# A minibinder against a bacterial luciferase domain-containing protein

The target is a luciferase domain-containing protein from bacteria. The site is a face of β-strands and adjoining loops, where aromatic side chains sit among charged ones.

Target sequence: MNVTSPATSVLDEVRMWPGVSTQPTPRGSTAIVFEGHELGHVHADRGTLDLPLSDDRRAKVLAAARAKAWFENWVTQRLSNDGDAEDGIALLRESYDELRAGRDR

The starting binder, 72 residues with three helices: MEETKEEVRRKRRLVRRLLKRYAKKYARIVAREVFRNLEEEYENAKTEKELDDVKFWLDELAYYIAKRIAER

Structure prediction before any mutation:
């Protein structure tokens, strides 16, 4: 039985979400996209998830140590195990839900 | 095996130089916390692969800075 990497687990999950697709980027990552908005991207070979957050949400995520600061409004998370994958999925789900709620208004 | 140890030492020196150079060069554009996080990753890295990951993240940071500047 092959073991699914944490990065692959993240991608497998988000691909099931209505309206979400993934696509390769020129930088070798896999972007996660909903309605033209990038929820984040995964570097599967490095085991990382990077995602953009609003200033308010970024501050809360950093204070809770759910991810680490990255460039500008982005955060980064290492995906070393199944727990990290679950945490990454939760971050992405929050972003997804925010975009869907905004769309419904 | 001894080539592997030499590779780690060589990569460690390279990554340290890049970390110092980029932190100085981009100090006005990138929050200090980002470089503190990368410095921590560097200090904790034990293998050539882990050091290469730090180099990769430094190179990615430089790429996004350049992209941001080009969009202005």
């Amino acid at each position: 039985m092959n073991v699914t990497s944490p990065a692959t687990s993240v991608l497998d999950e988000v691909r099931m979400w209505p309206g979400v697709s993934t696509q390769p980027t020129p930088r070798g990552s896999t972007a996660i996209v909903f309605e033209g908005h990038e929820l984040g991207h995964v570097h599967a070979d490095r085991g990382t998830l990077d995602l953009p957050l609003s200033d308010d949400r970024r501050a809360k995520v950093l204070a809770a140590a759910r991810a680490k600061a990255w460039f500008e409004n982005w955060v980064t998370q290492r995906l070393s195990n199944d727990g990290d994958a679950e945490d990454g999925i939760a971050l992405l789900r929050e972003s997804y839900d925010e975009l869907r709620a905004g769309r419904d208004r | 095996m001894e080539e592997t140890k030499e590779e780690v030492r060589r990569k460690r020196r390279l990554v340290r130089r890049l970390l110092k150079r980029y932190a100085k060069k981009y100090a006005r554009i990138v929050a200090r916390e980002v470089f503190r996080n990368l410095e921590e990753e560097y200090e904790n890295a034990k293998t050539e692969k882990e050091l290469d990951d730090v180099k990769f993240w430094l190179d990615e940071l430089a790429y996004y800075i350049a992209k941001r500047i080009a969009e202005r």

Every structure and change in binding here is predicted by computer, with nothing measured in a laboratory. Each candidate edits the best design so far and replaces it only if the modelled interaction gets stronger.

## The charged rim

Q: What does Asn37→Tyr do in binder helix 2?

A: The modelled interaction gets much weaker. Asn37 rests against target Lys68, and the bulkier tyrosine may not fit in this setting. The candidate cannot be placed reliably, so the cause is uncertain.

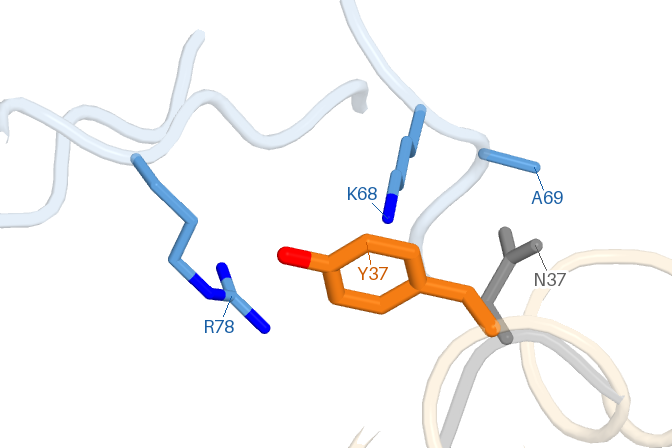
Asn37→Tyr on the earlier pose, with the old side chain gray, the new one orange and target Lys68, Ala69 and Arg78 blue. The close-ups each come from a single predicted structure, whose polar contacts are dashed; the text goes by what most predictions agree on, which may be fewer bonds.

Q: How does Glu41→Leu fare, one turn along?

A: It greatly weakens the modelled interaction, leaving no dependable pose. Glu41 forms a salt bridge with target Arg78, which leucine cannot do, so that pairing probably matters.

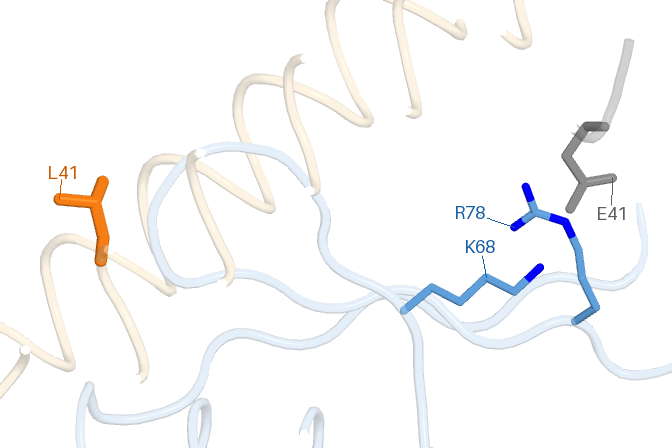
Glu41→Leu on the earlier pose, with target Lys68 and Arg78.

Q: What follows from Asp52→Pro in helix 3?

A: The modelled interaction becomes far weaker and the placement uncertain. Proline cannot keep aspartate's salt bridge with target Arg46 and, lacking a backbone NH, may also distort the helix.

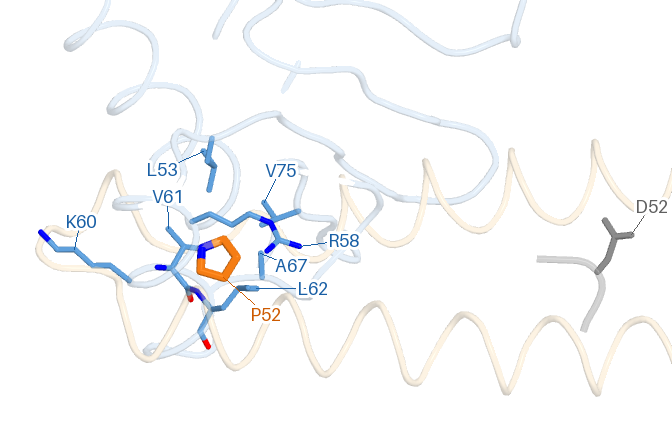
Asp52→Pro on the earlier pose, with target residues including Leu53, Arg58 and Val61.

## The aromatic patch and neighbouring strands

Q: What happens with Glu33→Met + Tyr64→Phe + Arg68→Met?

A: Together they make the modelled interaction much weaker. Originally, binder Glu33 touches target Ala69, binder Tyr64 and Arg68 lie against target Phe71, and the arginine pairs with target Glu72. Losing that charge pair may hurt, but there is no reliable pose and no edit is isolated.

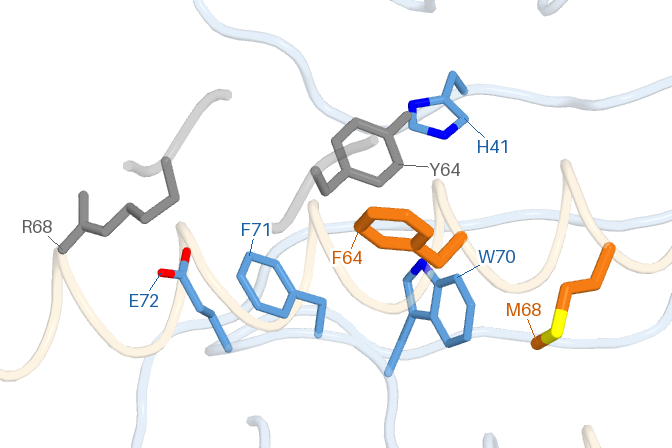
Tyr64→Phe + Arg68→Met on the earlier pose, with target His41, Trp70, Phe71 and Glu72.

Q: What does Trp57→Asp do in helix 3?

A: The modelled interaction weakens sharply. Tryptophan lies against target Thr48 and Arg78. Aspartate is probably too short to fill that space, though no trustworthy pose confirms this.

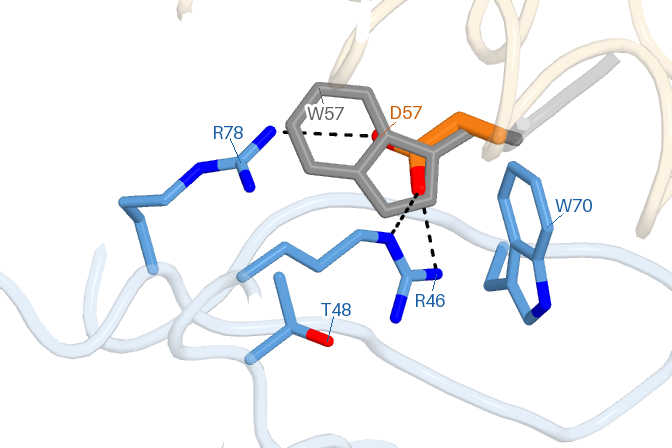
Trp57→Asp, with target Arg46, Thr48, Trp70 and Arg78.

Q: How does Val34→Phe + Phe56→Leu + Tyr63→Asp fare?

A: It gives a far weaker modelled interaction and no settled placement. Beforehand, the valine contacts target Ala69 and Trp70, the phenylalanine target His43 and Arg46, and the tyrosine target Arg27. Crowding or lost packing could be responsible, but the edits cannot be separated.

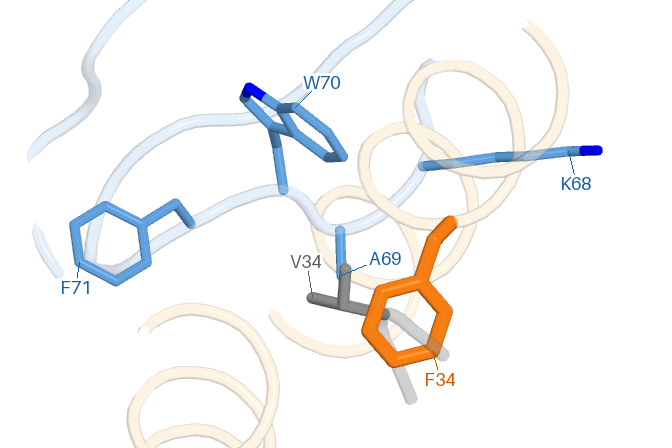
Val34→Phe on the earlier pose, with target Lys68, Ala69, Trp70 and Phe71.

Q: What comes of Trp57→Arg?

A: The modelled interaction gets stronger, and the edit is carried forward. Leaving tryptophan's contacts with target Thr48 and Arg78, arginine forms a salt bridge with target Asp50, lies along target Trp70 and hydrogen-bonds to target Thr76. Its long stem and positive tip seem to suit an aromatic ring beside an acid. Binder Glu40 also gains a salt bridge with target Lys68, although binder Glu60 now sits near the like-charged target Asp50.

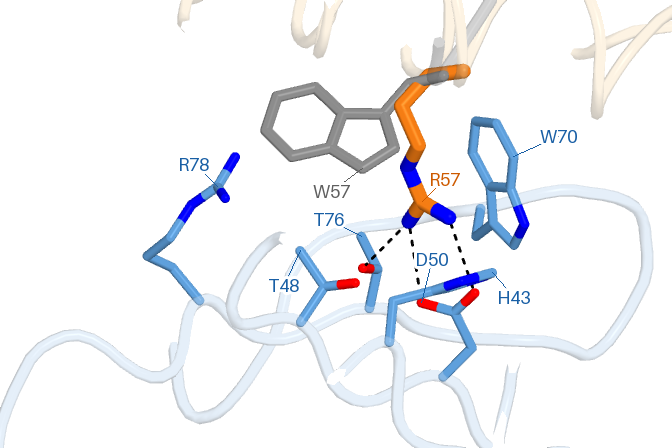
Trp57→Arg, with target Thr48, Asp50, Trp70, Thr76 and Arg78.

Q: What does Tyr64→Leu do, further along helix 3?

A: It strengthens the modelled interaction and joins Arg57 in the best design so far. Tyrosine meets only target Phe71, whereas leucine touches both target Trp70 and Phe71. A compact, branched hydrophobic side chain apparently fits these rings better.

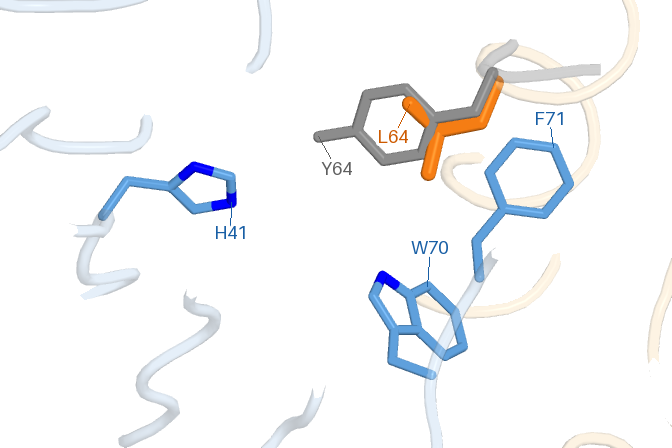
Tyr64→Leu, with target His41, Trp70 and Phe71.

Q: How does Arg57→Lys compare?

A: The modelled interaction is about unchanged, so arginine stays. Lysine still lies on target Trp70, but loses the links to target Asp50 and Thr76 and approaches the positive target Arg78. Those links therefore look dispensable, perhaps because binder Glu60 regains a salt bridge with target Arg27.

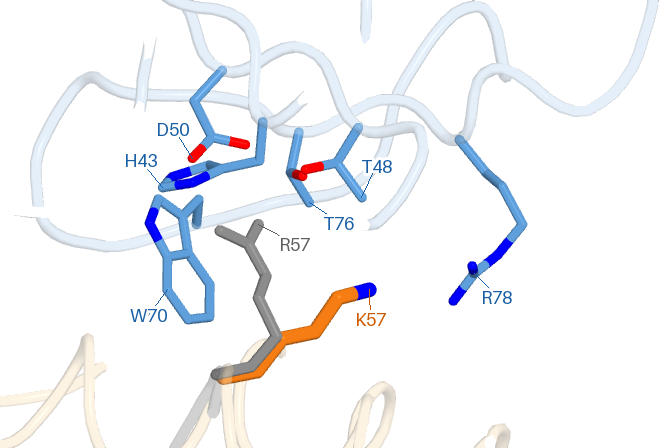
Arg57→Lys, with target Asp50, Trp70, Thr76 and Arg78.

## The periphery and the strand face

Q: What is the effect of Lys49→Glu in helix 3?

A: The modelled interaction holds about steady, and the edit is dropped. Lysine sits near the positive target Arg46, while glutamate finds no lasting partner. Any repulsion at this edge seems to cost little.

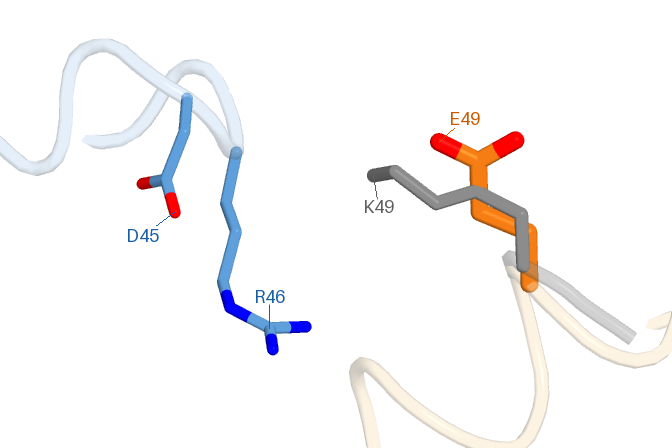
Lys49→Glu, with target Asp45 and Arg46.

Q: What about Arg28→Asn in helix 1?

A: It leaves the modelled interaction much the same and is not kept. Neither side chain makes steady contact with the target.

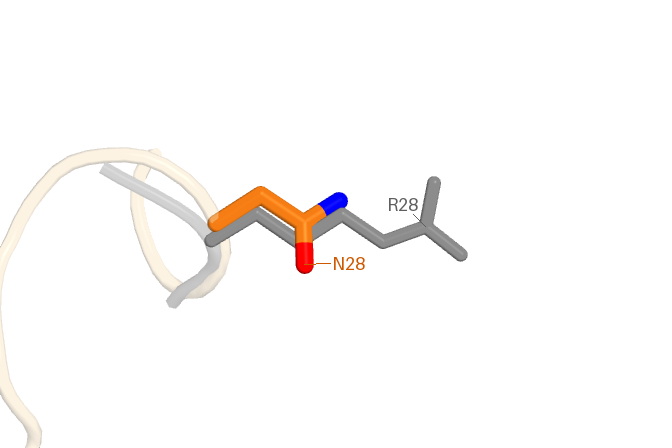
Arg28→Asn, with no target residue near enough to draw.

Q: What does Arg57→Ser do?

A: The modelled interaction gets weaker. Serine only grazes target Trp70 and loses the links to target Asp50 and Thr76. Since lysine manages without those links, lost packing or positive charge is the likelier cause.

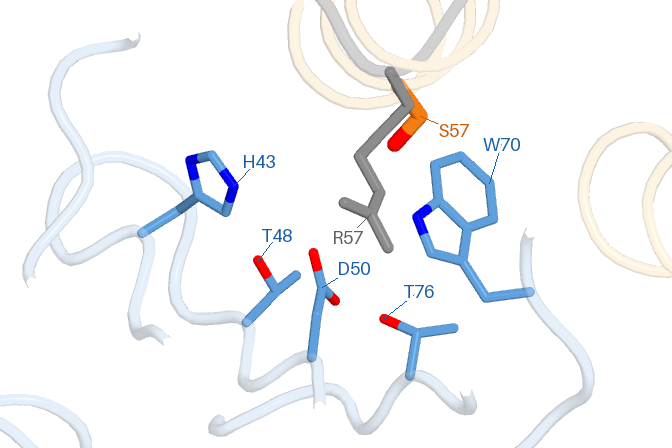
Arg57→Ser, with target Asp50, Trp70 and Thr76.

Q: How does Glu40→Ile fare in helix 2?

A: The modelled interaction hardly changes, so Glu40 remains. Its salt bridge with target Lys68 disappears and isoleucine makes no steady contact, suggesting that this bridge contributes little.

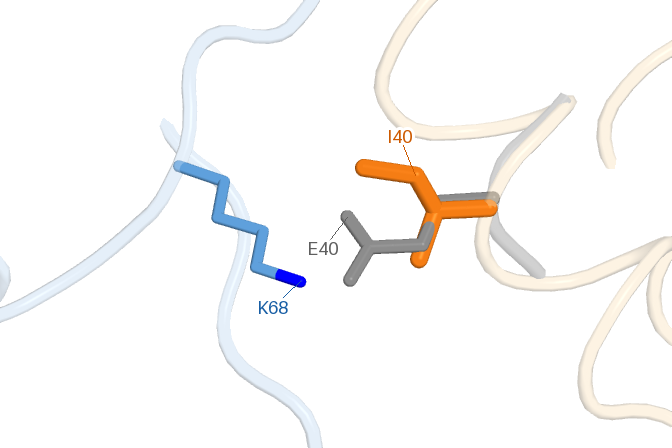
Glu40→Ile, with target Lys68.

Q: What follows from Arg57→Asn?

A: The result is a weaker modelled interaction. Asparagine hydrogen-bonds to target Arg46 instead of engaging target Asp50, Trp70 and Thr76, while binder Asp52 and Asp53 lose their salt bridges to that arginine. Like serine, it probably lacks the reach or charge this position favors.

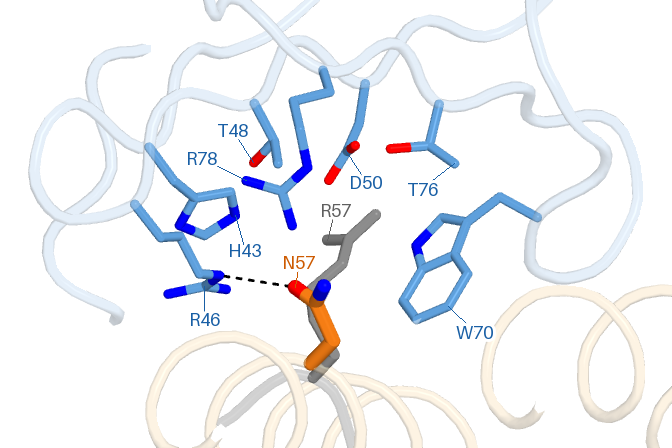
Arg57→Asn, with target Arg46, Asp50, Trp70 and Thr76.

Q: What does the neighbouring Phe56→Asn do?

A: The modelled interaction stays about level, and Phe56 is retained. Packing against target His43 and Arg46 goes, as do the salt bridges from binder Asp52 and Asp53. New contacts may compensate: binder Lys49 hydrogen-bonds to the backbone of target Asp45, and binder Arg57 leans on target Arg46.

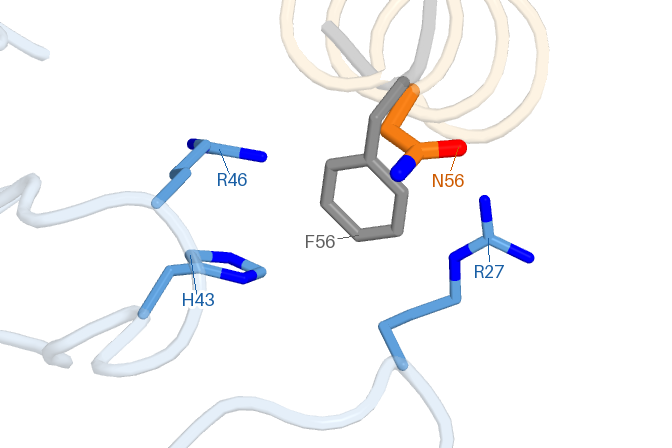
Phe56→Asn, with target Arg27, His43 and Arg46.

## Around target Lys68 and Thr76

Q: What happens with Glu6→Arg + Ala31→Ser + Asn37→Tyr?

A: The modelled interaction gets stronger, and all three edits are carried forward. Binder positions 6, in helix 1, and 31, in a loop, have no steady target contact before or after. Tyr37 gives up a hydrogen bond to the backbone of target Ala69, keeps touching target Lys68 and spreads onto target Trp70 and Thr76.

That broader packing may help, but tyrosine alone greatly weakens the modelled interaction of the starting design. The difference could come from binder Arg57 and Leu64 or from the accompanying edits, so no single edit earns the credit.

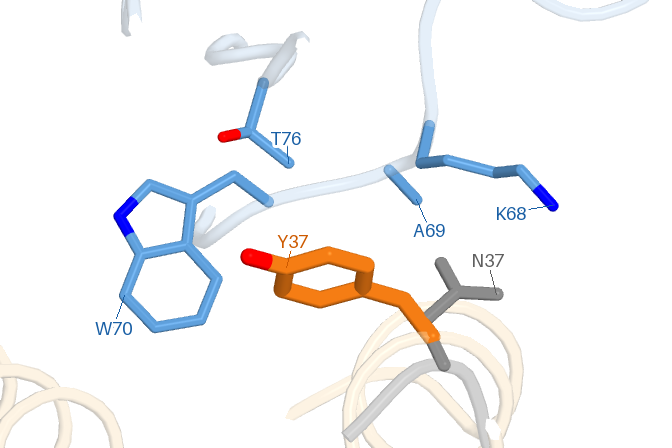
Asn37→Tyr, with target Lys68, Ala69, Trp70 and Thr76.

Q: What comes of Tyr37→Asn + Arg57→Trp + Leu64→Glu?

A: The modelled interaction gets much weaker, and the binder shifts. Asparagine merely brushes target Ala69. Tryptophan lies across target Thr48, Lys68, Thr76, Gln77 and Arg78, and glutamate puts a charge against target Phe71. All three positions, along with binder Leu38, lose contact with target Trp70, and binder Glu41 loses its bridge to target Arg78. These losses plausibly act together.

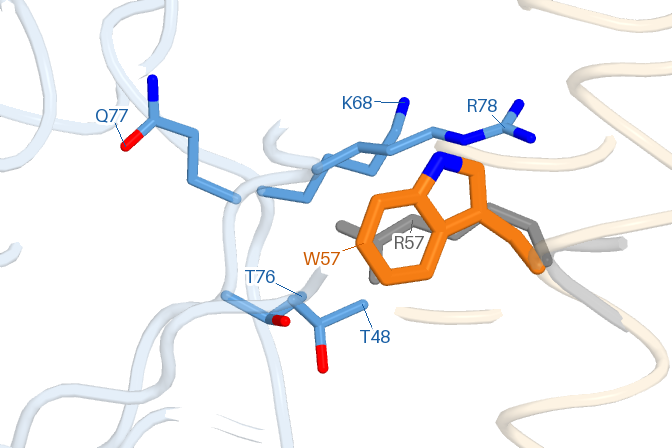
Arg57→Trp, with the old binder laid onto the new pose beside target Thr48, Lys68, Thr76, Gln77 and Arg78.

## The whole interface

The best design overall carries Glu6→Arg + Ala31→Ser + Asn37→Tyr + Trp57→Arg + Tyr64→Leu. Its modelled interaction is far stronger than the starting design's, and its interface is predicted with confidence.

Final sequence: MEETKREVRRKRRLVRRLLKRYAKKYARIVSREVFRYLEEEYENAKTEKELDDVKFRLDELAYLIAKRIAER

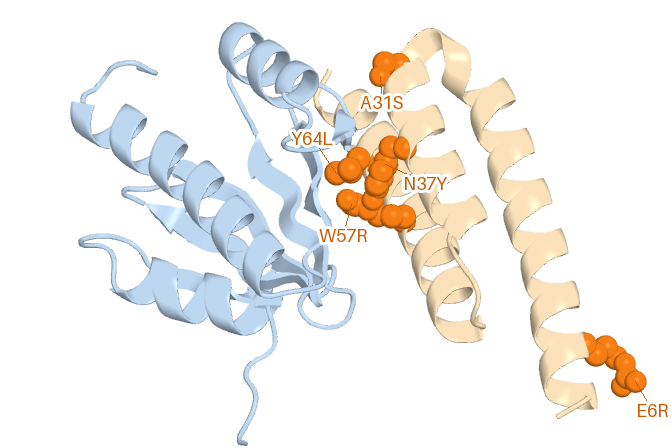
The final complex, with the target pale blue, the binder pale orange and side chains that differ from the start as orange spheres.

The predictions favor covering target Trp70 and Phe71 with hydrophobic side chains. Binder Ile29, Val30, Val34, Leu38, Leu61, Leu64 and Ile65 do this, with leucine preferred to tyrosine at 64. Binder Tyr37 extends the cover, though its value appears to depend on context.

At binder position 57 they favor a long, positive side chain that reaches target Trp70, either arginine or lysine. They also favor keeping binder Glu41 opposite target Arg78. Binder positions 28, 40, 49 and 56 each tolerate the single edit tried.

The predictions argue against short side chains or tryptophan at binder position 57, leucine at 41, proline at 52, and combinations of edits that uncover target Trp70.